Researcher: The target is the bacterial RNA-binding protein KhpA: MKNLLEFIIKSLVDKPDEVKVDLSEKDGEIILTFSVNKEDMGKVIGKDGKIIKAIRTIIRARSIKEGKRVEINLEEKT

The starting design is a 92-residue minibinder: HLTIKEFANEARGFRNFLESGKEKGLVPTFINLLLIYEAAIHRQNELKAAGSKSKVSKKEKKRLARVIDELFDLIIEYKNKIHAVKAAKANQ

Predicted structure:
């Protein structure tokens, strides 16, 4: 799941070397937190949030097949 | 809103483009693939919620499930191709 999320995000952005994906676990749930360069945020979110919604759908579909619960967080950089 | 047949046609189109070997337009096509996958999952969830009230047959629901599996396989293949293309350019 971490590698799939990372590869999808890197395929979408102009600065793939600035993509960071962290995996942690809380209360039996996998938490994937990722960040991108500030100028790539729009490429990941997409119009009306449609791209980030699709990304979450893809990762959640994979997590169900693996029998795991997952949360995907996009971290905003200031 | 796409019909189940239209989702199947989209999957075929994504497969044909990938098999063409073309690199131009690969990332924009991948973005459309992600959006079509989300729409197909949404359609499936709508059909599950409607249950027997849906006019869509059990056979057509199984067709949609197979299309979703194909779309996911395409997502994996497209990401691998994009990374291979990017890796080749980084070595130039």
């Amino acid at each position: 799941m971490k590698n799939l999320l990372e590869f999808i995000i890197k395929s979408l952005v102009d600065k793939p070397d600035e993509v960071k994906v962290d995996l942690s676990e809380k209360d039996g749930e996998i938490i994937l937190t990722f960040s991108v360069n500030k100028e790539d945020m729009g490429k990941v979110i997409g119009k009306d949030g449609k791209i980030i919604k699709a990304i979450r759908t893809i990762i959640r579909a994979r997590s169900i097949k693996e029998g795991k619960r997952v949360e995907i967080n996009l971290e905003e950089k200031t | 809103h796409l019909t189940i047949k239209e989702f199947a046609n989209e999957a075929r189109g994504f497969r044909n483009f990938l098999e063409s070997g073309k690199e131009k337009g690969l990332v924009p096509t991948f973005i459309n693939l992600l959006l079509i996958y989300e729409a197909a999952i949404h359609r499936q969830n709508e059909l599950k919620a409607a249950g027997s009230k849906s006019k869509v047959s059990k056979k057509e629901k199984k067709r949609l499930a197979r299309v979703i599996d194909e779309l996911f396989d395409l997502i994996i293949e497209y990401k691998n191709k994009i990374h291979a293309v990017k890796a080749a350019k980084a070595n130039q």

Where does it sit?

Modeller: Its second and third helices cover a mostly helical surface of the target. The target's Leu4, Phe7, Ile8, Leu12, Ile51 and Ile58 offer hydrophobic contacts, alongside polar Lys10, Ser11, Lys53 and Thr57. Every structure and binding effect here is inferred by computation, not observed.

Researcher: What does the binder substitution Leu34Met do?

Modeller: Predicted binding is greatly improved, making this candidate the incumbent. Leu34 touches the target's Ile58, while methionine also reaches Ile8 and Leu12. Its longer, flexible side chain probably fits this hydrophobic patch better.

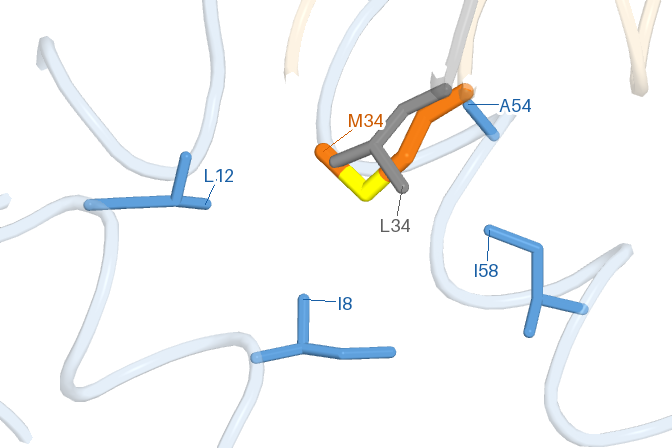
Leu34Met near target Ile8, Leu12 and Ile58, with the old side chain gray, the new one orange and target residues blue. Throughout, dashed lines are the polar contacts of just the one model drawn; the text goes by what most predictions agree on, which may be fewer bonds.

Researcher: What about Ile31Phe/Leu35Met/Glu38Arg/Ile82Met?

Modeller: The candidate badly underperforms in silico, with no reliable binding mode. Arginine replaces Glu38's salt bridge to target Lys53 with a like charge, a plausible liability, though any of the substitutions could contribute.

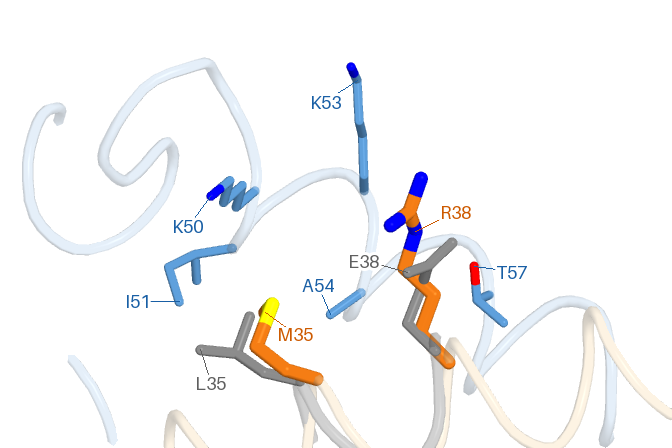
Glu38Arg and Leu35Met near target Lys50, Ile51, Lys53 and Thr57.

Researcher: And Glu38Asp alone?

Modeller: Predicted binding is essentially unchanged, so Glu38 stays. Aspartate keeps the salt bridge to target Lys53 and the contact with Ala54, and hydrogen-bonds to Thr57. Either acid seems to serve.

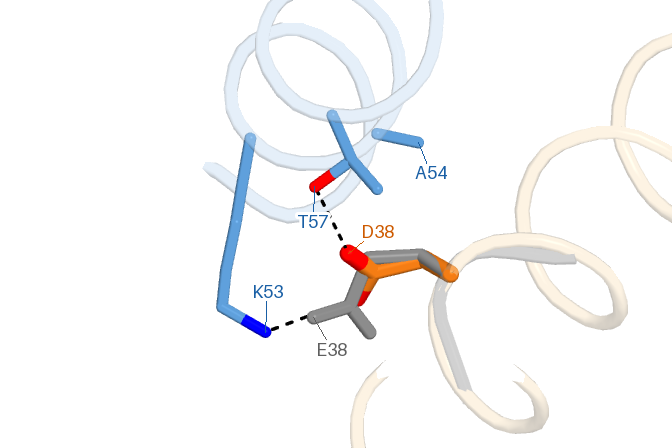
Glu38Asp beside target Lys53, Ala54 and Thr57.

Researcher: How does Phe72Lys fare?

Modeller: It is predicted to destabilize the complex severely, and no dependable pose emerges. Phe72, on the third helix, only grazes the target's Ile58 and Ala61, but a charge may be poorly tolerated beside these nonpolar residues.

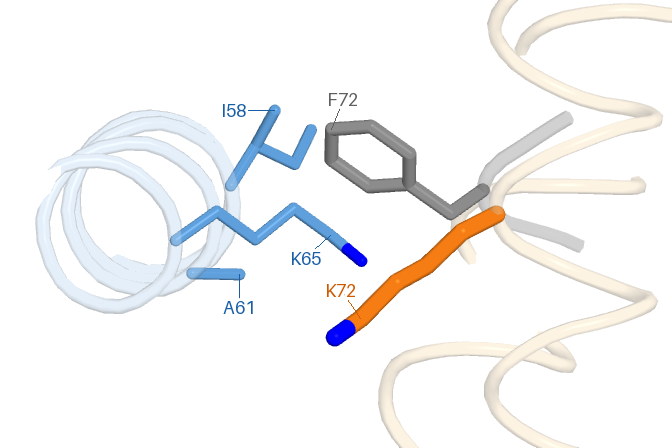
Phe72Lys, laid onto the earlier pose, near target Ile58, Ala61 and Lys65.

Researcher: What happens with Glu38Lys/Phe72Trp/Ile75Trp/Lys86Arg?

Modeller: The combination is expected to reduce affinity sharply, and the binder's placement becomes uncertain. Lys38 could repel target Lys53, and the tryptophans could crowd target Ile58, but their effects cannot be separated.

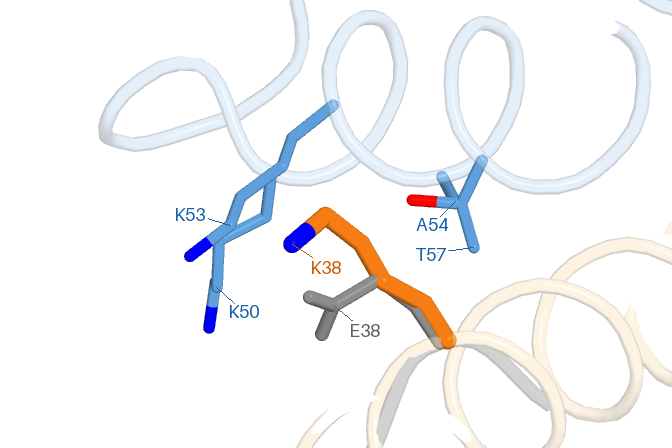
Glu38Lys, laid onto the earlier pose, near target Lys53, Ala54 and Thr57.

Researcher: And Ile31Tyr/Glu38His/Ile41Thr/Phe72Tyr?

Modeller: Predicted binding is much reduced. Tyr31 hydrogen-bonds to the target backbone at Leu12 and Lys43, and His38 to Thr57, but the Lys53 salt bridge disappears and the binder shifts. The new hydrogen bonds apparently fail to offset the combined disruption.

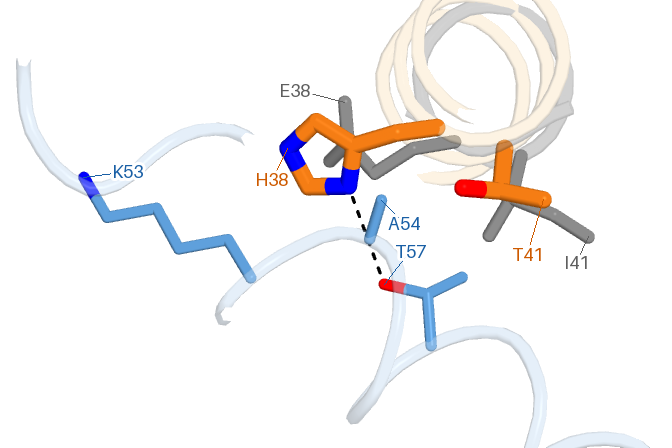
Glu38His and Ile41Thr beside target Lys53, Ala54 and Thr57.

Researcher: What does Phe30Leu do?

Modeller: It underperforms the incumbent in silico. Phe30 lightly touches the target's Ile8 and Ser11, whereas leucine brushes only Ser11. Although binder Met34 gains contacts, the larger ring may cover this spot better.

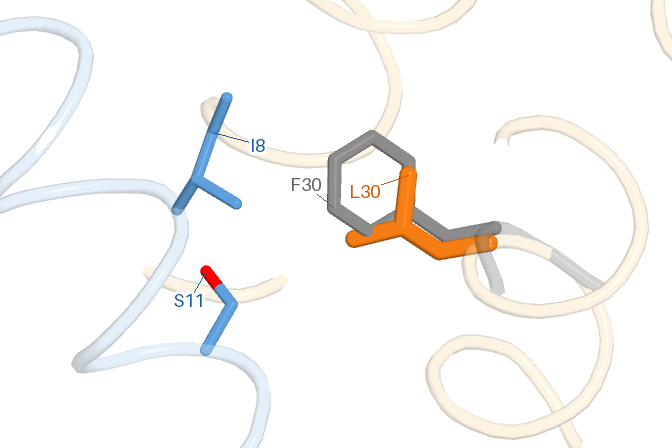
Phe30Leu near target Ile8 and Ser11.

Researcher: How about Phe30Tyr/Glu38Phe/Ile41Met/Lys86Glu?

Modeller: This set is predicted to destabilize the complex greatly, leaving no trustworthy pose. It removes the acid facing target Lys53 and alters another neighbour of Thr57, at position 41, but no single cause is isolated.

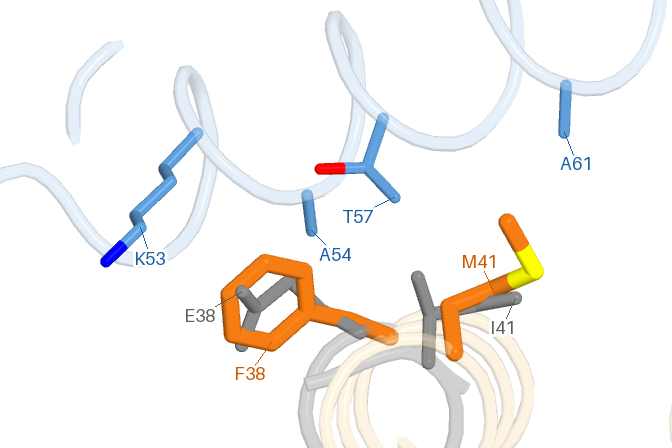
Glu38Phe and Ile41Met near target Lys53, Thr57 and Ala61.

Researcher: And Tyr37Leu?

Modeller: Predicted binding is reduced. Tyr37, on the second helix, lies against the target's Thr57 and Ile58, while leucine keeps only Ile58. The neighbouring Glu38 also loses its salt bridge, so the ring may help seat this stretch of helix.

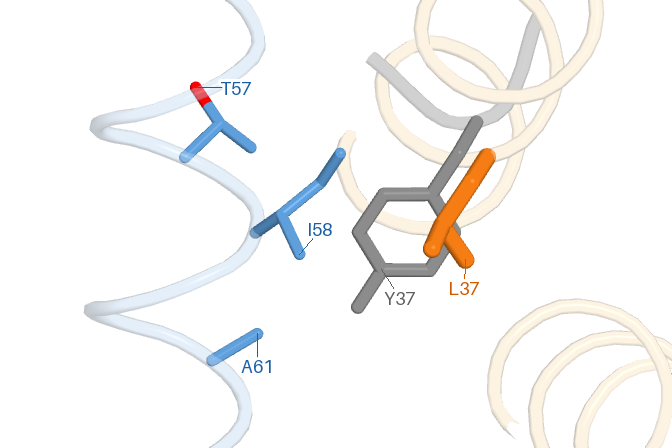
Tyr37Leu near target Thr57, Ile58 and Ala61.

Researcher: What comes of Ile82Gln?

Modeller: Predicted binding is about the same, and Ile82 is retained. Glutamine touches the target's Phe7 as isoleucine does, suggesting that this third-helix position can accept a polar tip.

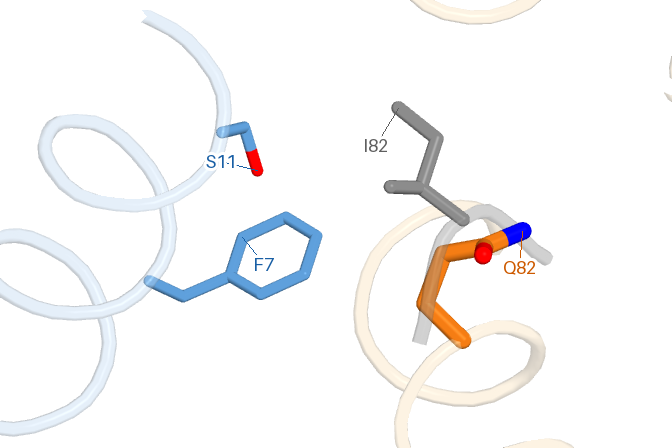
Ile82Gln beside target Phe7 and Ser11.

Researcher: What about Leu47Ile/Lys55Gly/Asn80His/Lys86Arg?

Modeller: Together they are expected to enhance affinity, and all pass into the new incumbent. Lys86 only skims the target's Lys10 and Ser11, whereas arginine hydrogen-bonds to Ser11. The other positions make no lasting target contact before or after. Arginine's hydrogen-bonding head is a plausible contributor, but the gain belongs to the set.

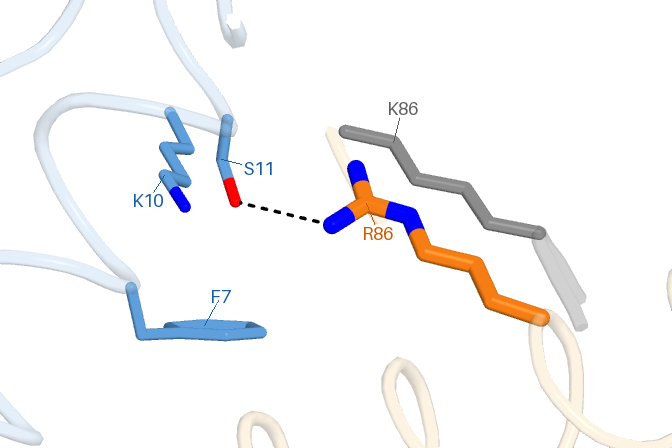
Lys86Arg near target Phe7, Lys10 and Ser11.

Researcher: How does Leu35Phe compare?

Modeller: It underperforms by a wide margin in silico. Both side chains rest against the target's Lys50 and Ile51, so the contacts do not explain the drop.

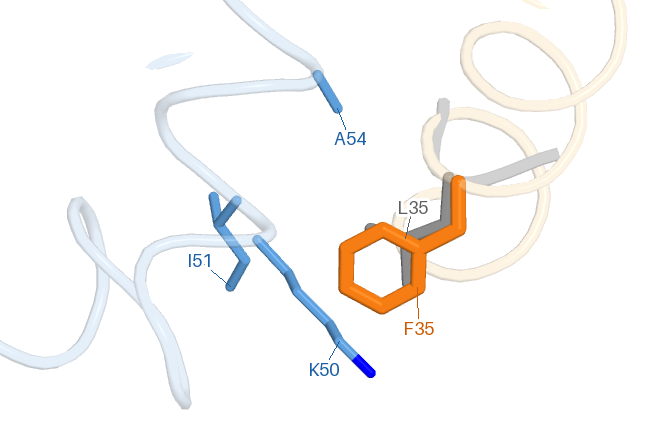
Leu35Phe beside target Lys50, Ile51 and Ala54.

Researcher: And Leu35Ala/Tyr37Arg/Lys79Glu/Arg86Trp?

Modeller: Predicted binding falls steeply, with no convincing docked arrangement. The substitutions remove side chains that pack against the target's Ile51, Ile58 and Phe7, along with the arginine bonded to Ser11. Any of these losses might matter.

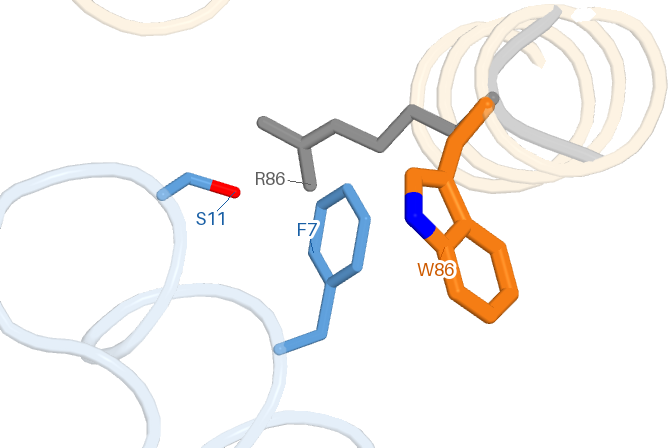
Arg86Trp, laid onto the earlier pose, near target Phe7 and Ser11.

Researcher: What does Ile82Val do?

Modeller: It is expected to reduce affinity markedly. Valine touches target Ser11 instead of Phe7, and binder Phe30 and Met34 both lose target Ile8. Since glutamine is tolerated here, length may matter more than hydrophobicity.

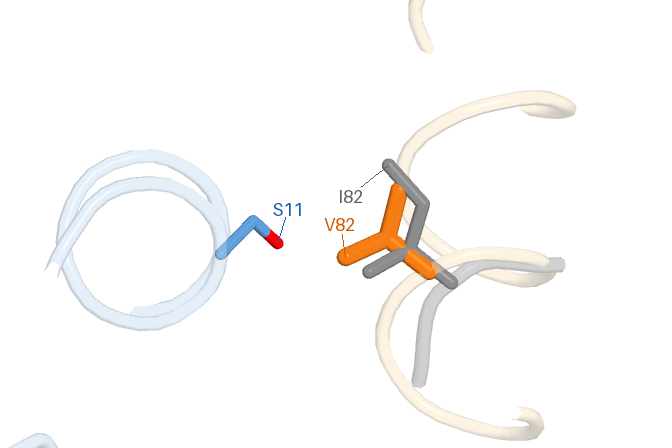
Ile82Val near target Ser11, with the old binder laid onto the new pose.

Researcher: And Tyr37Met?

Modeller: The complex is predicted to be strongly destabilized. In the incumbent, Tyr37 spans the target's Thr57, Ile58 and Ala61. Methionine, like leucine, holds only Ile58, which suggests that the ring's breadth is useful.

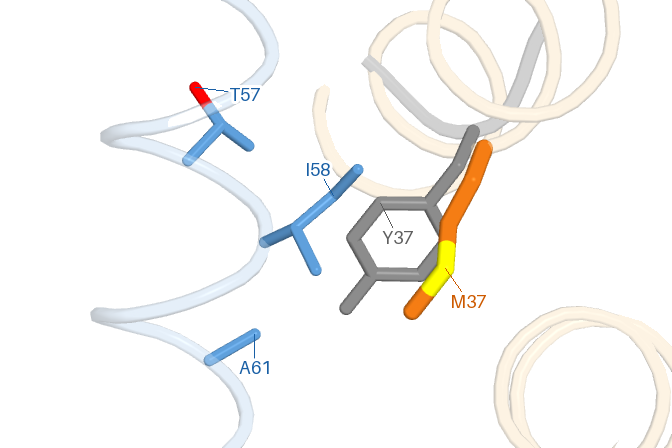
Tyr37Met near target Thr57, Ile58 and Ala61.

Researcher: What about Ile31Met/Leu35Met/Tyr37Val/Ile82Met?

Modeller: This candidate heavily underperforms in silico. Met31 gains target Ile51, but Met35 loses it, Val37 keeps only Ile58, and Met82 trades Phe7 for Ser11. Losing the tyrosine fits the earlier pattern, though it cannot take all the blame.

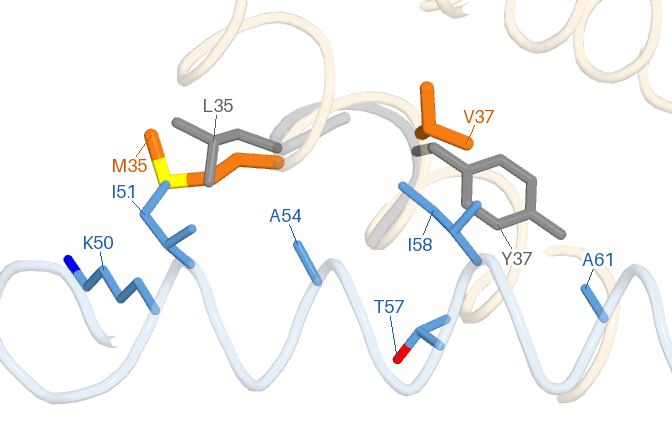
Leu35Met and Tyr37Val near target Lys50, Ile51, Thr57 and Ile58.

Researcher: How does Lys79Ala fare?

Modeller: Predicted binding is improved, and it becomes the incumbent. Lys79 lies against the target's Leu4 and Phe7, while alanine keeps just Phe7. The binder shifts, with Phe30 gaining target Leu12 and Ile31 gaining Ile51, although contacts with Ile8 are lost. Removing a long, charged side chain from a hydrophobic surface may let the helices settle better.

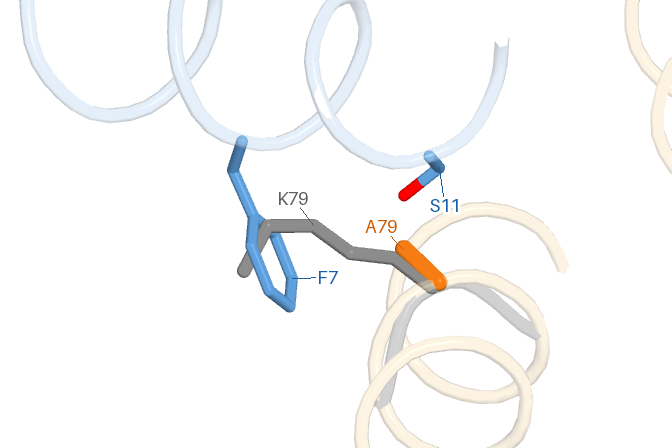
Lys79Ala near target Phe7 and Ser11, with the old binder laid onto the new pose.

Researcher: Which design is best overall?

Modeller: The one carrying Leu34Met/Leu47Ile/Lys55Gly/Lys79Ala/Asn80His/Lys86Arg, which far outperforms the start in silico and has a confidently predicted interface. Its sequence is: HLTIKEFANEARGFRNFLESGKEKGLVPTFINLMLIYEAAIHRQNEIKAAGSKSGVSKKEKKRLARVIDELFDLIIEYAHKIHAVRAAKANQ

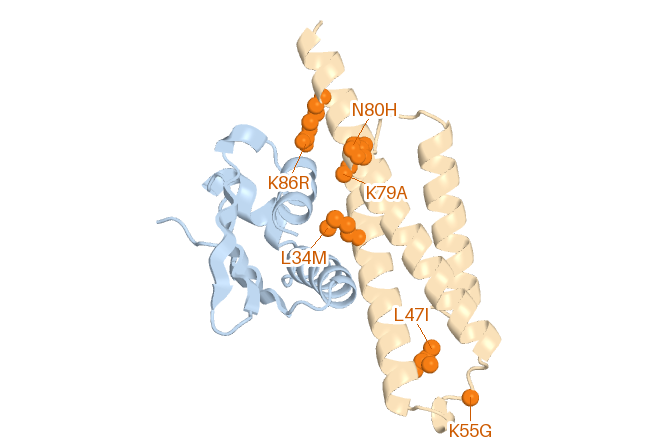
The final complex, with the target pale blue, the binder pale orange and side chains that differ from the start as orange spheres.

Researcher: What does this target want from a binder?

Modeller: The predictions favor hydrophobic coverage with well-placed polar partners. On the binder's second helix, that means flexible Met34 against target Leu12 and Ile58, aromatic Phe30 by Ser11 and Leu12, Tyr37 across Thr57 and Ile58, and Leu35 by Lys50. Position 38 suits either acid, paired with target Lys53. Binder Ile31, Ile41 and Ile75 add packing, though none is varied alone.

On the third helix, they favor Phe72 against target Leu4, Ile58 and Arg62, small Ala79 against Phe7, and isoleucine or glutamine at 82. Binder His80 and His83 also meet Phe7, and Arg86 hydrogen-bonds to the target backbone at Lys10, Ser11 and Val13, though their individual worth is unknown.

The predictions argue against replacing the rings at 30 or 37 with non-aromatic chains, and against phenylalanine at 35, lysine at 72 or valine at 82. Giving up the acid at 38 also looks risky, although that evidence comes only from combined substitutions.